Scientist: A tryptophan sits on a helix in the middle of this site on a bacterial YdeI/OmpD-associated family protein, and the binder is a nanobody.

The target sequence is MGKTGSKLKRERQPMPAFVEKALRKSDLFADYRSRPEYQQNDYLGWINQAKKQETKEKRLQQMLEELEKGGVYMKMSHPASAKQ

The starting nanobody, numbered sequentially rather than by an antibody scheme, is QVQLQESGGGLVQAGGSLRLSCAVSGIFDDSVNMYWYRQAPGKQRELVAIIMFYGHTPYADSAKGRFTISRDNTKNTVYLQMDNLKPEDTAVYYCNAELDDDDYWGQGTQVTVSS

Computed backbone of the complex, before any changes:
């Protein structure tokens, strides 16, 4: 019984194509990848959990805004992720 | 239809503790995030703690180390354990549920911390 290679305590969430497209179009993919792994997975799980596409896009928009601003995670201050 | 009701507020001396409860009635979906906010007189409402649907619990800097959010799905209740309370924690505390189609809010519970 070995747990192989994961830094996360939870199952990794897939990134939907519309999320990847939005990150690249907004030039925020590097900002996303610079977040701690738990935040990356949390954002994806949160977006994927929504049942309505409208809600998925609302959550994606919040993620993009937080990545754009830096230093914010789930509406709370996160100074370690502040932009330079 | 979802309804949220906070309880557990009151007057407490600085250094004391309170445990707030947020009872959820109606359709309970344990795949939603639940939030605690607070609003002091004359200030904007601020987010204090989140319990994510998979259990991760981010906290505001003002709450870290003193407040603990938790969830009991068998009772459809979310808790905020507040320890080492300070006068600046005085506020109305609100719980909030973010559902697919709407945000739901409780009516709030007053917490007053006397020095």
């Amino acid at each position: 019984m070995g747990k192989t290679g994961s830094k996360l305590k939870r199952e990794r969430q897939p990134m939907p194509a519309f999320v990847e497209k939005a990150l690249r179009k907004s030039d925020l993919f590097a900002d996303y990848r610079s977040r701690p792994e738990y935040q990356q997975n949390d954002y994806l799980g949160w977006i994927n959990q929504a049942k309505k596409q409208e809600t998925k896009e609302k959550r994606l928009q919040q993620m993009l805004e937080e990545l754009e601003k830096g230093g914010v995670y789930m509406k709370m201050s996160h100074p370690a992720s502040a932009k330079q | 239809q979802v309804q949220l009701q906070e309880s557990g507020g009151g007057l407490v001396q600085a250094g004391g503790s309170l445990r707030l409860s947020c009872a959820v009635s109606g359709i309970f979906d344990d795949s939603v995030n639940m939030y605690w906010y607070r609003q002091a007189p004359g200030k904007q409402r601020e987010l204090v703690a989140i319990i994510m649907f998979y259990g991760h619990t981010p906290y505001a800097d003002s709450a870290k180390g003193r407040f603990t959010i938790s969830r009991d799905n068998t009772k459809n209740t979310v808790y905020l354990q507040m320890d080492n309370l300070k006068p600046e924690d005085t506020a109305v505390y609100y719980c909030n549920a973010e559902l697919d189609d709407d945000d739901y809010w409780g009516q709030g519970t007053q917490v007053t911390v006397s020095s």

Colleague: That tryptophan is the target's Trp46, with Asp42 and Gln49 nearby and Lys51 and Lys52 in the following loop. Every structure and binding effect here is computed, not measured.

Scientist: What happens with glutamate 98 to leucine and aspartate 100 to threonine, both in CDR3?

Colleague: The variant scores far below the starting design. Glu98 originally hydrogen-bonds to the target's Trp46, and Asp100 to Thr55 and the backbone of Lys51 and Lys52. No reliable pose emerges without these carboxylates, though either loss could be responsible.

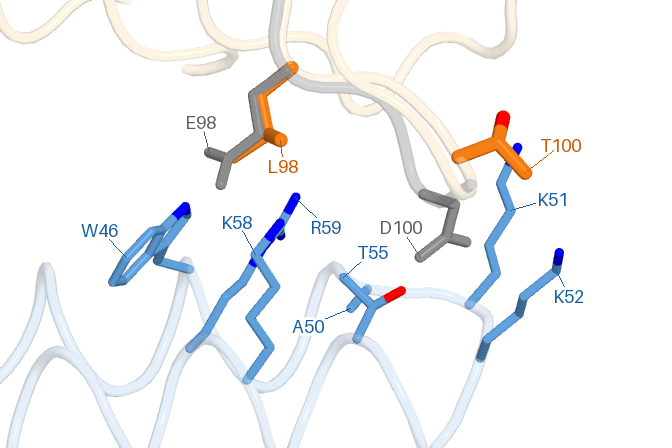
Glutamate 98 to leucine and aspartate 100 to threonine, overlaid on the earlier pose near Trp46, Lys51 and Thr55, with old side chains gray, new ones orange and target residues blue. Dashes in these pictures mark polar contacts in a single prediction; only those that persist from model to model count as bonds in the text.

Scientist: And glutamate 98 to leucine with tyrosine 59 to asparagine in CDR2?

Colleague: Predicted affinity falls sharply, and the pose is uncertain. Tyr59 only grazes the target's Met76 in the starting design, so suspicion falls on Leu98, which cannot accept a hydrogen bond from Trp46. That substitution never appears alone, however.

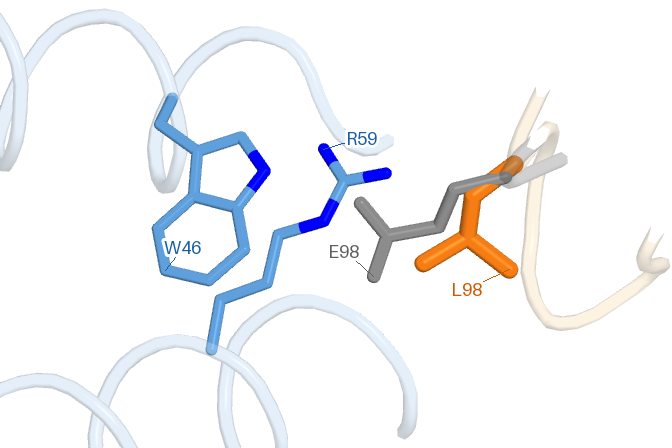
Glutamate 98 to leucine, with the target's Trp46 and Arg59.

Scientist: What about tyrosine 54 to glutamate and proline 58 to tryptophan, in CDR2?

Colleague: This ranks far lower, with no dependable placement. Tyr54 starts against the target's Arg10 and Asp42, while Pro58 brushes Tyr73 and Met76. Glutamate may repel Asp42, or tryptophan may disrupt the shape proline imposes.

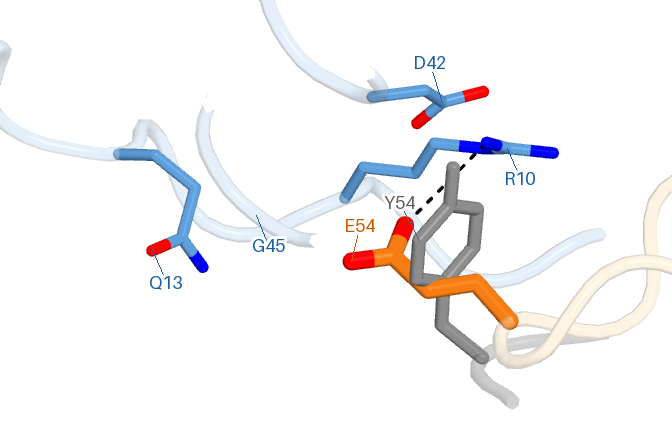
Tyrosine 54 to glutamate, with the target's Arg10 and Asp42.

Scientist: Suppose the only substitution is tyrosine 54 to histidine.

Colleague: The ranking is essentially unchanged. Histidine keeps the packing against the target's Arg10 and Asp42 and adds hydrogen bonds to both, without evident benefit. The starting design remains the current lead.

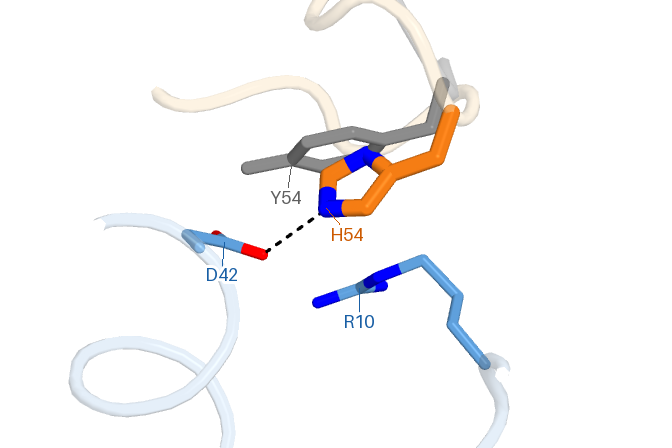
Tyrosine 54 to histidine, beside the target's Arg10 and Asp42.

Scientist: How do aspartate 100 to tyrosine and aspartate 101 to threonine fare in CDR3?

Colleague: They make a poorer predicted binder, whose pose is unresolved. Asp100 bonds to the target's lysine loop in the current lead, and Asp101 lightly touches Lys52. Removing both negative charges beside those lysines may be costly, as may tyrosine's bulk.

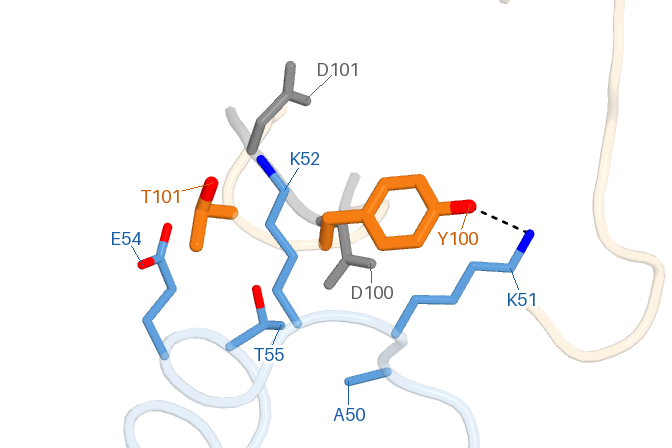
Aspartate 100 to tyrosine and aspartate 101 to threonine, near the target's Lys51, Lys52 and Thr55.

Scientist: Then phenylalanine 53 to leucine in CDR2, with aspartate 100 to glutamate?

Colleague: The modelled interface improves, making this the current lead. Where Phe53 covered the target's Gly45, Trp46 and Gln49, leucine rests on Gln49 alone. Glu100 retains hydrogen bonds to Thr55 and the lysine backbone and reaches Ala50, while the binder's Asp101 gains a salt bridge to Lys52. Glutamate's length may suit this loop, but leucine could also contribute.

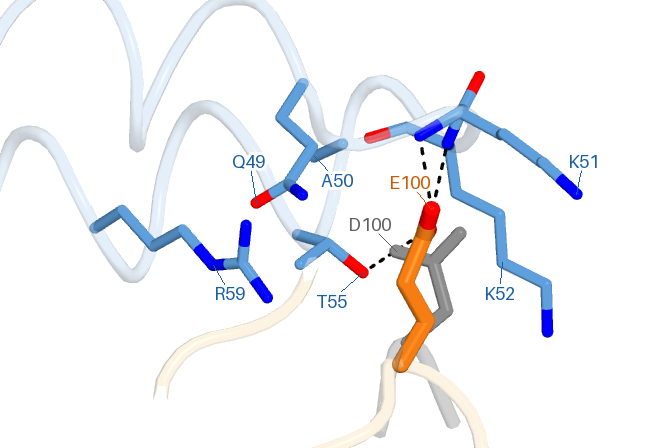
Aspartate 100 to glutamate, with the target's Ala50, Lys51, Lys52 and Thr55.

Scientist: From there, what does aspartate 101 to methionine do?

Colleague: It scores about level and is not kept. Methionine trades the salt bridge with the target's Lys52 for packing against Glu54, Thr55 and Lys58, which may compensate.

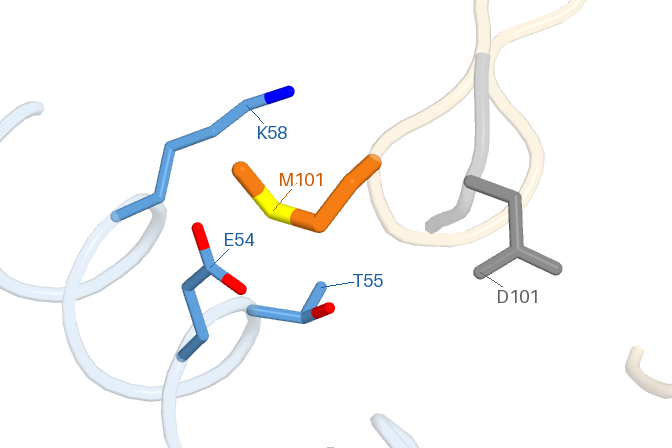
Aspartate 101 to methionine, with the old binder overlaid on the new pose near the target's Glu54, Thr55 and Lys58.

Scientist: And tyrosine 54 to histidine with tyrosine 59 to glycine?

Colleague: Predicted affinity falls. In the current lead, Tyr54 hydrogen-bonds to the target's Gln13 and lies against Gly45, whereas histidine finds no lasting partner. Position 59 skims Met76 either way, although glycine could loosen the binder's backbone.

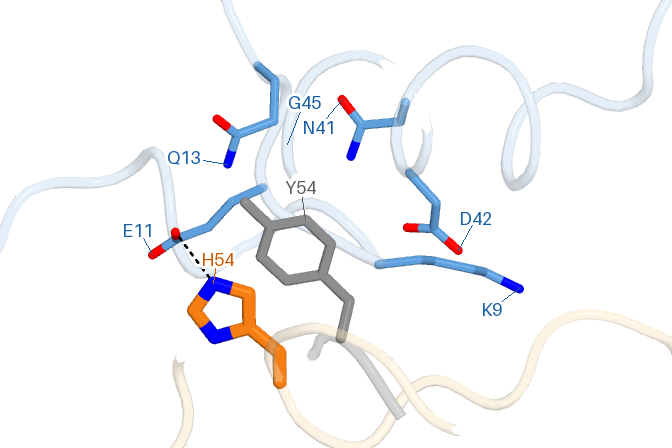
Tyrosine 54 to histidine, near the target's Gln13, Asp42 and Gly45.

Scientist: What about histidine 56 to arginine in CDR2, with glutamate 100 to aspartate?

Colleague: That variant ranks lower. Like histidine, arginine packs against the target's Tyr38 and Asp42. It turns the Asp42 hydrogen bond into a salt bridge, but brings positive charge close to Arg10. Meanwhile, the shorter Asp100 keeps the Thr55 bond and loses those to the lysine backbone. Either change could hurt.

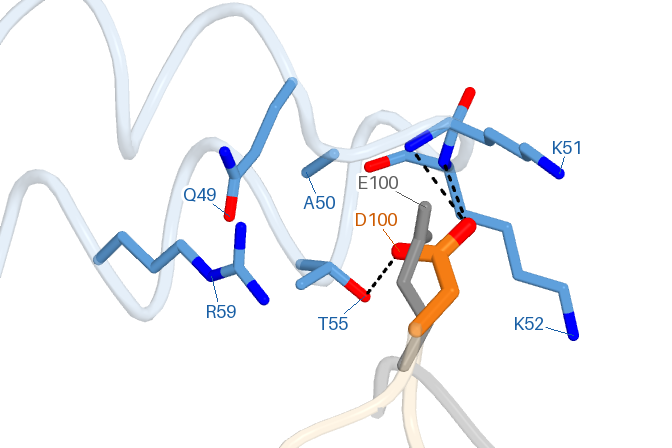
Glutamate 100 to aspartate, with the target's Lys51, Lys52 and Thr55.

Scientist: How about asparagine 33 to serine in CDR1, with tyrosine 54 to asparagine?

Colleague: The modelled interface deteriorates. Ser33 swaps glancing contact with the target's Trp46 and Met74 for a hydrogen bond to Gln49. Asn54 leaves Gln13 and Gly45 to touch Arg10 and bond to Asp42, and the binder's Asp29 pairs with Lys51. These contacts do not explain the decline.

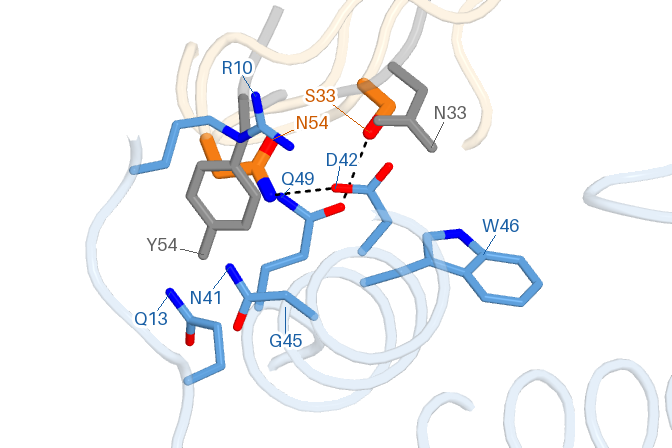
Tyrosine 54 to asparagine and asparagine 33 to serine, with the target's Arg10, Asp42, Trp46 and Gln49.

Scientist: And isoleucine 50 to glutamate in CDR2, with tyrosine 54 to leucine?

Colleague: This scores below the current lead. Ile50 nestles against the target's Met74 and Met76, which glutamate hardly reaches, and a charge probably suits that greasy patch poorly. Leu54 also gives up the Gln13 hydrogen bond, lying against Gly45 and Gln49, so the cause is unsettled.

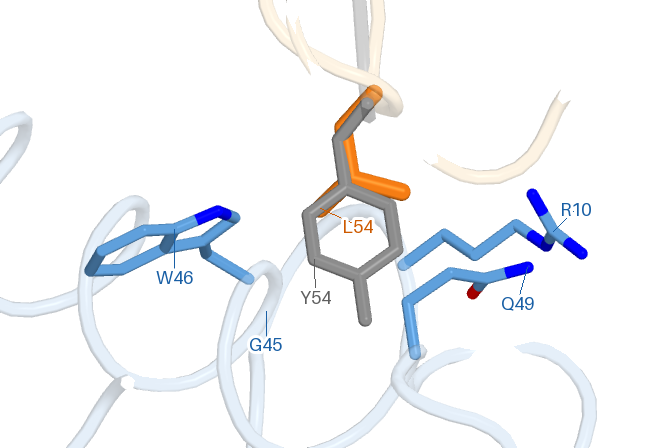
Tyrosine 54 to leucine, with the old binder overlaid on the new pose near the target's Gly45 and Gln49.

Scientist: What does aspartate 101 to tryptophan do by itself?

Colleague: It gives a poorer predicted binder. The salt bridge to the target's Lys52 disappears and, unlike methionine, the rigid ring makes no persistent contact in exchange.

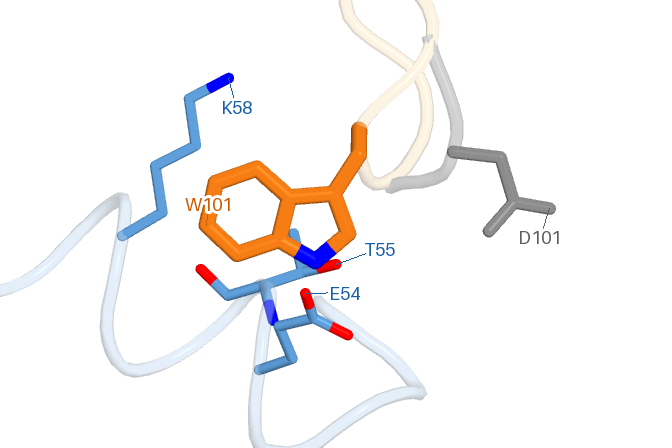
Aspartate 101 to tryptophan, with the old binder overlaid on the new pose near the target's Glu54, Thr55 and Lys58.

Scientist: And asparagine 33 to isoleucine?

Colleague: Predicted affinity rises, and this becomes the current lead. Isoleucine packs against the target's Trp46, which asparagine only grazed, suggesting that the ring favors a hydrophobic neighbor. Elsewhere, the binder's Glu98 gains a salt bridge to Arg59, Tyr54 meets Asp42, and framework Lys64 bonds to the Ser77 backbone. Glu100, however, lets go of Ala50 and the lysine backbone.

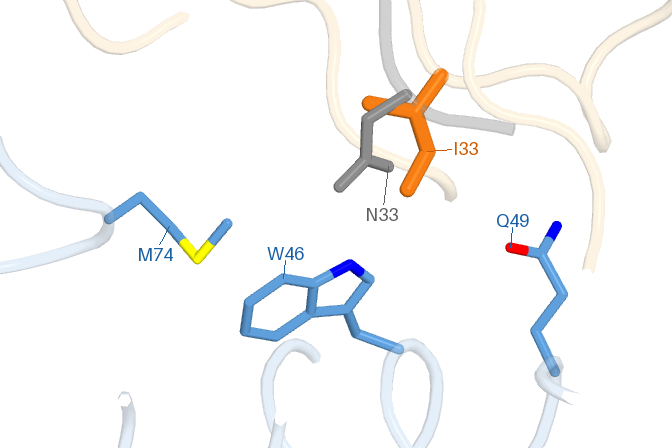
Asparagine 33 to isoleucine, with the target's Trp46, Gln49 and Met74.

Scientist: What follows from isoleucine 33 to valine, with methionine 52 to isoleucine in CDR2?

Colleague: The modelled interface deteriorates greatly. The shorter valine scarcely reaches the target's Trp46. Met52 spanned Asp42 and Met74, but branched isoleucine sits against Trp46, Gln49 and Met74. The binder shifts, and its Leu53 and Tyr54 lose contacts despite gains for Asp30, Ser31 and His56. Side-chain shape seems to matter at one or both positions.

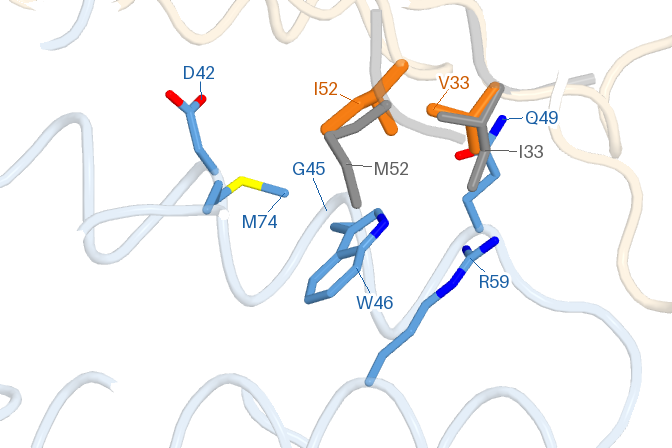
Methionine 52 to isoleucine and isoleucine 33 to valine, with the old binder overlaid on the new pose near the target's Asp42, Trp46 and Met74.

Scientist: What about tyrosine 54 to serine and glutamate 100 to alanine?

Colleague: The variant ranks higher and takes over as the current lead. Tyr54 lay against the target's Leu8, Asn41 and Asp42 and bonded to Gln13, whereas serine bonds to Asp42 through both side chain and backbone. Ala100 preserves the Lys51 packing and its own backbone bond to Arg59, adding one to Gln49. The binder's Met52 reaches Tyr73, while His56 loses its Asp42 bond. Smaller side chains may allow a closer backbone approach, but neither substitution can be credited alone.

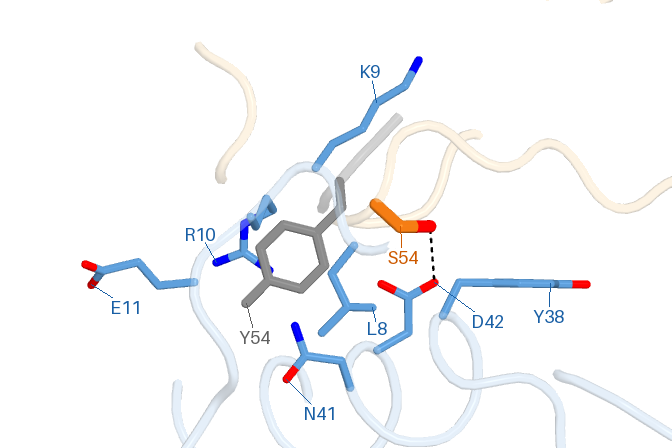
Tyrosine 54 to serine, with the target's Leu8, Asn41 and Asp42.

Scientist: And serine 31 to lysine with valine 32 to threonine, in CDR1?

Colleague: Predicted affinity holds about steady, so neither is kept. Position 31 bonds to the target's Gln49 through its backbone, which lysine supplies as serine does. Position 32 makes no sustained contact either way.

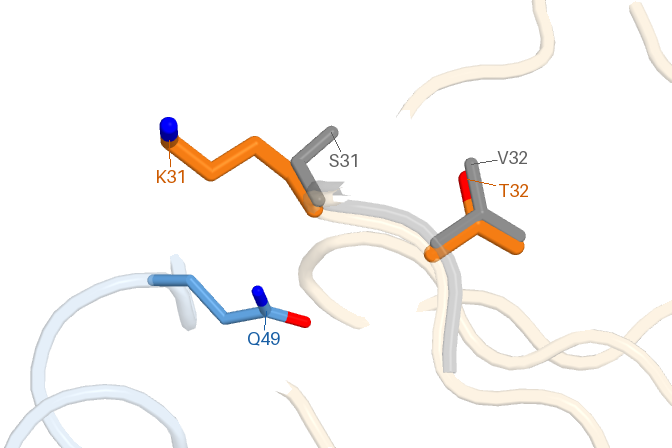
Serine 31 to lysine and valine 32 to threonine, with the target's Gln49.

Scientist: Which design comes out best overall?

Colleague: The one carrying asparagine 33 to isoleucine, phenylalanine 53 to leucine, tyrosine 54 to serine and aspartate 100 to alanine. It scores far above the start, with a confidently modelled interface.

Its sequence is QVQLQESGGGLVQAGGSLRLSCAVSGIFDDSVIMYWYRQAPGKQRELVAIIMLSGHTPYADSAKGRFTISRDNTKNTVYLQMDNLKPEDTAVYYCNAELADDDYWGQGTQVTVSS

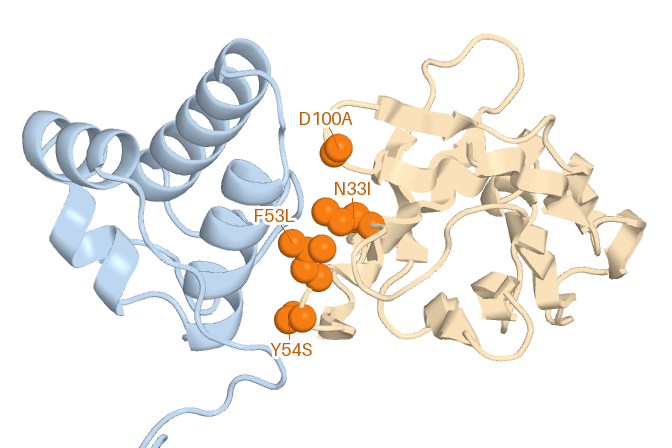
The final complex, with the target pale blue, the binder pale orange and side chains that differ from the start as orange spheres.

Scientist: So what does this target want from a binder?

Colleague: The predictions favor hydrophobic Ile33 against the target's Trp46, with Glu98 bonding to that ring and pairing with Arg59. The binder's Leu47, Ile50, Met52 and Pro58 cover the nonpolar patch of Tyr73, Met74 and Met76. Leu53 rests against the target's Arg10 and Gly45, small polar Ser54 engages Asp42, and His56 meets Tyr38.

In CDR3, alanine suffices at position 100 in the final design, where Asp101 makes the hydrogen bonds to the target's Thr55 and lysine backbone that Asp100 originally made.

The clearest thing to avoid is tryptophan at binder position 101. On evidence from paired substitutions only, the predictions also discourage leucine at 98, removing both acids at 100 and 101, negative charge facing the target's methionines or Asp42, positive charge near its Arg10, and reshaping the binder's Ile33 and Met52.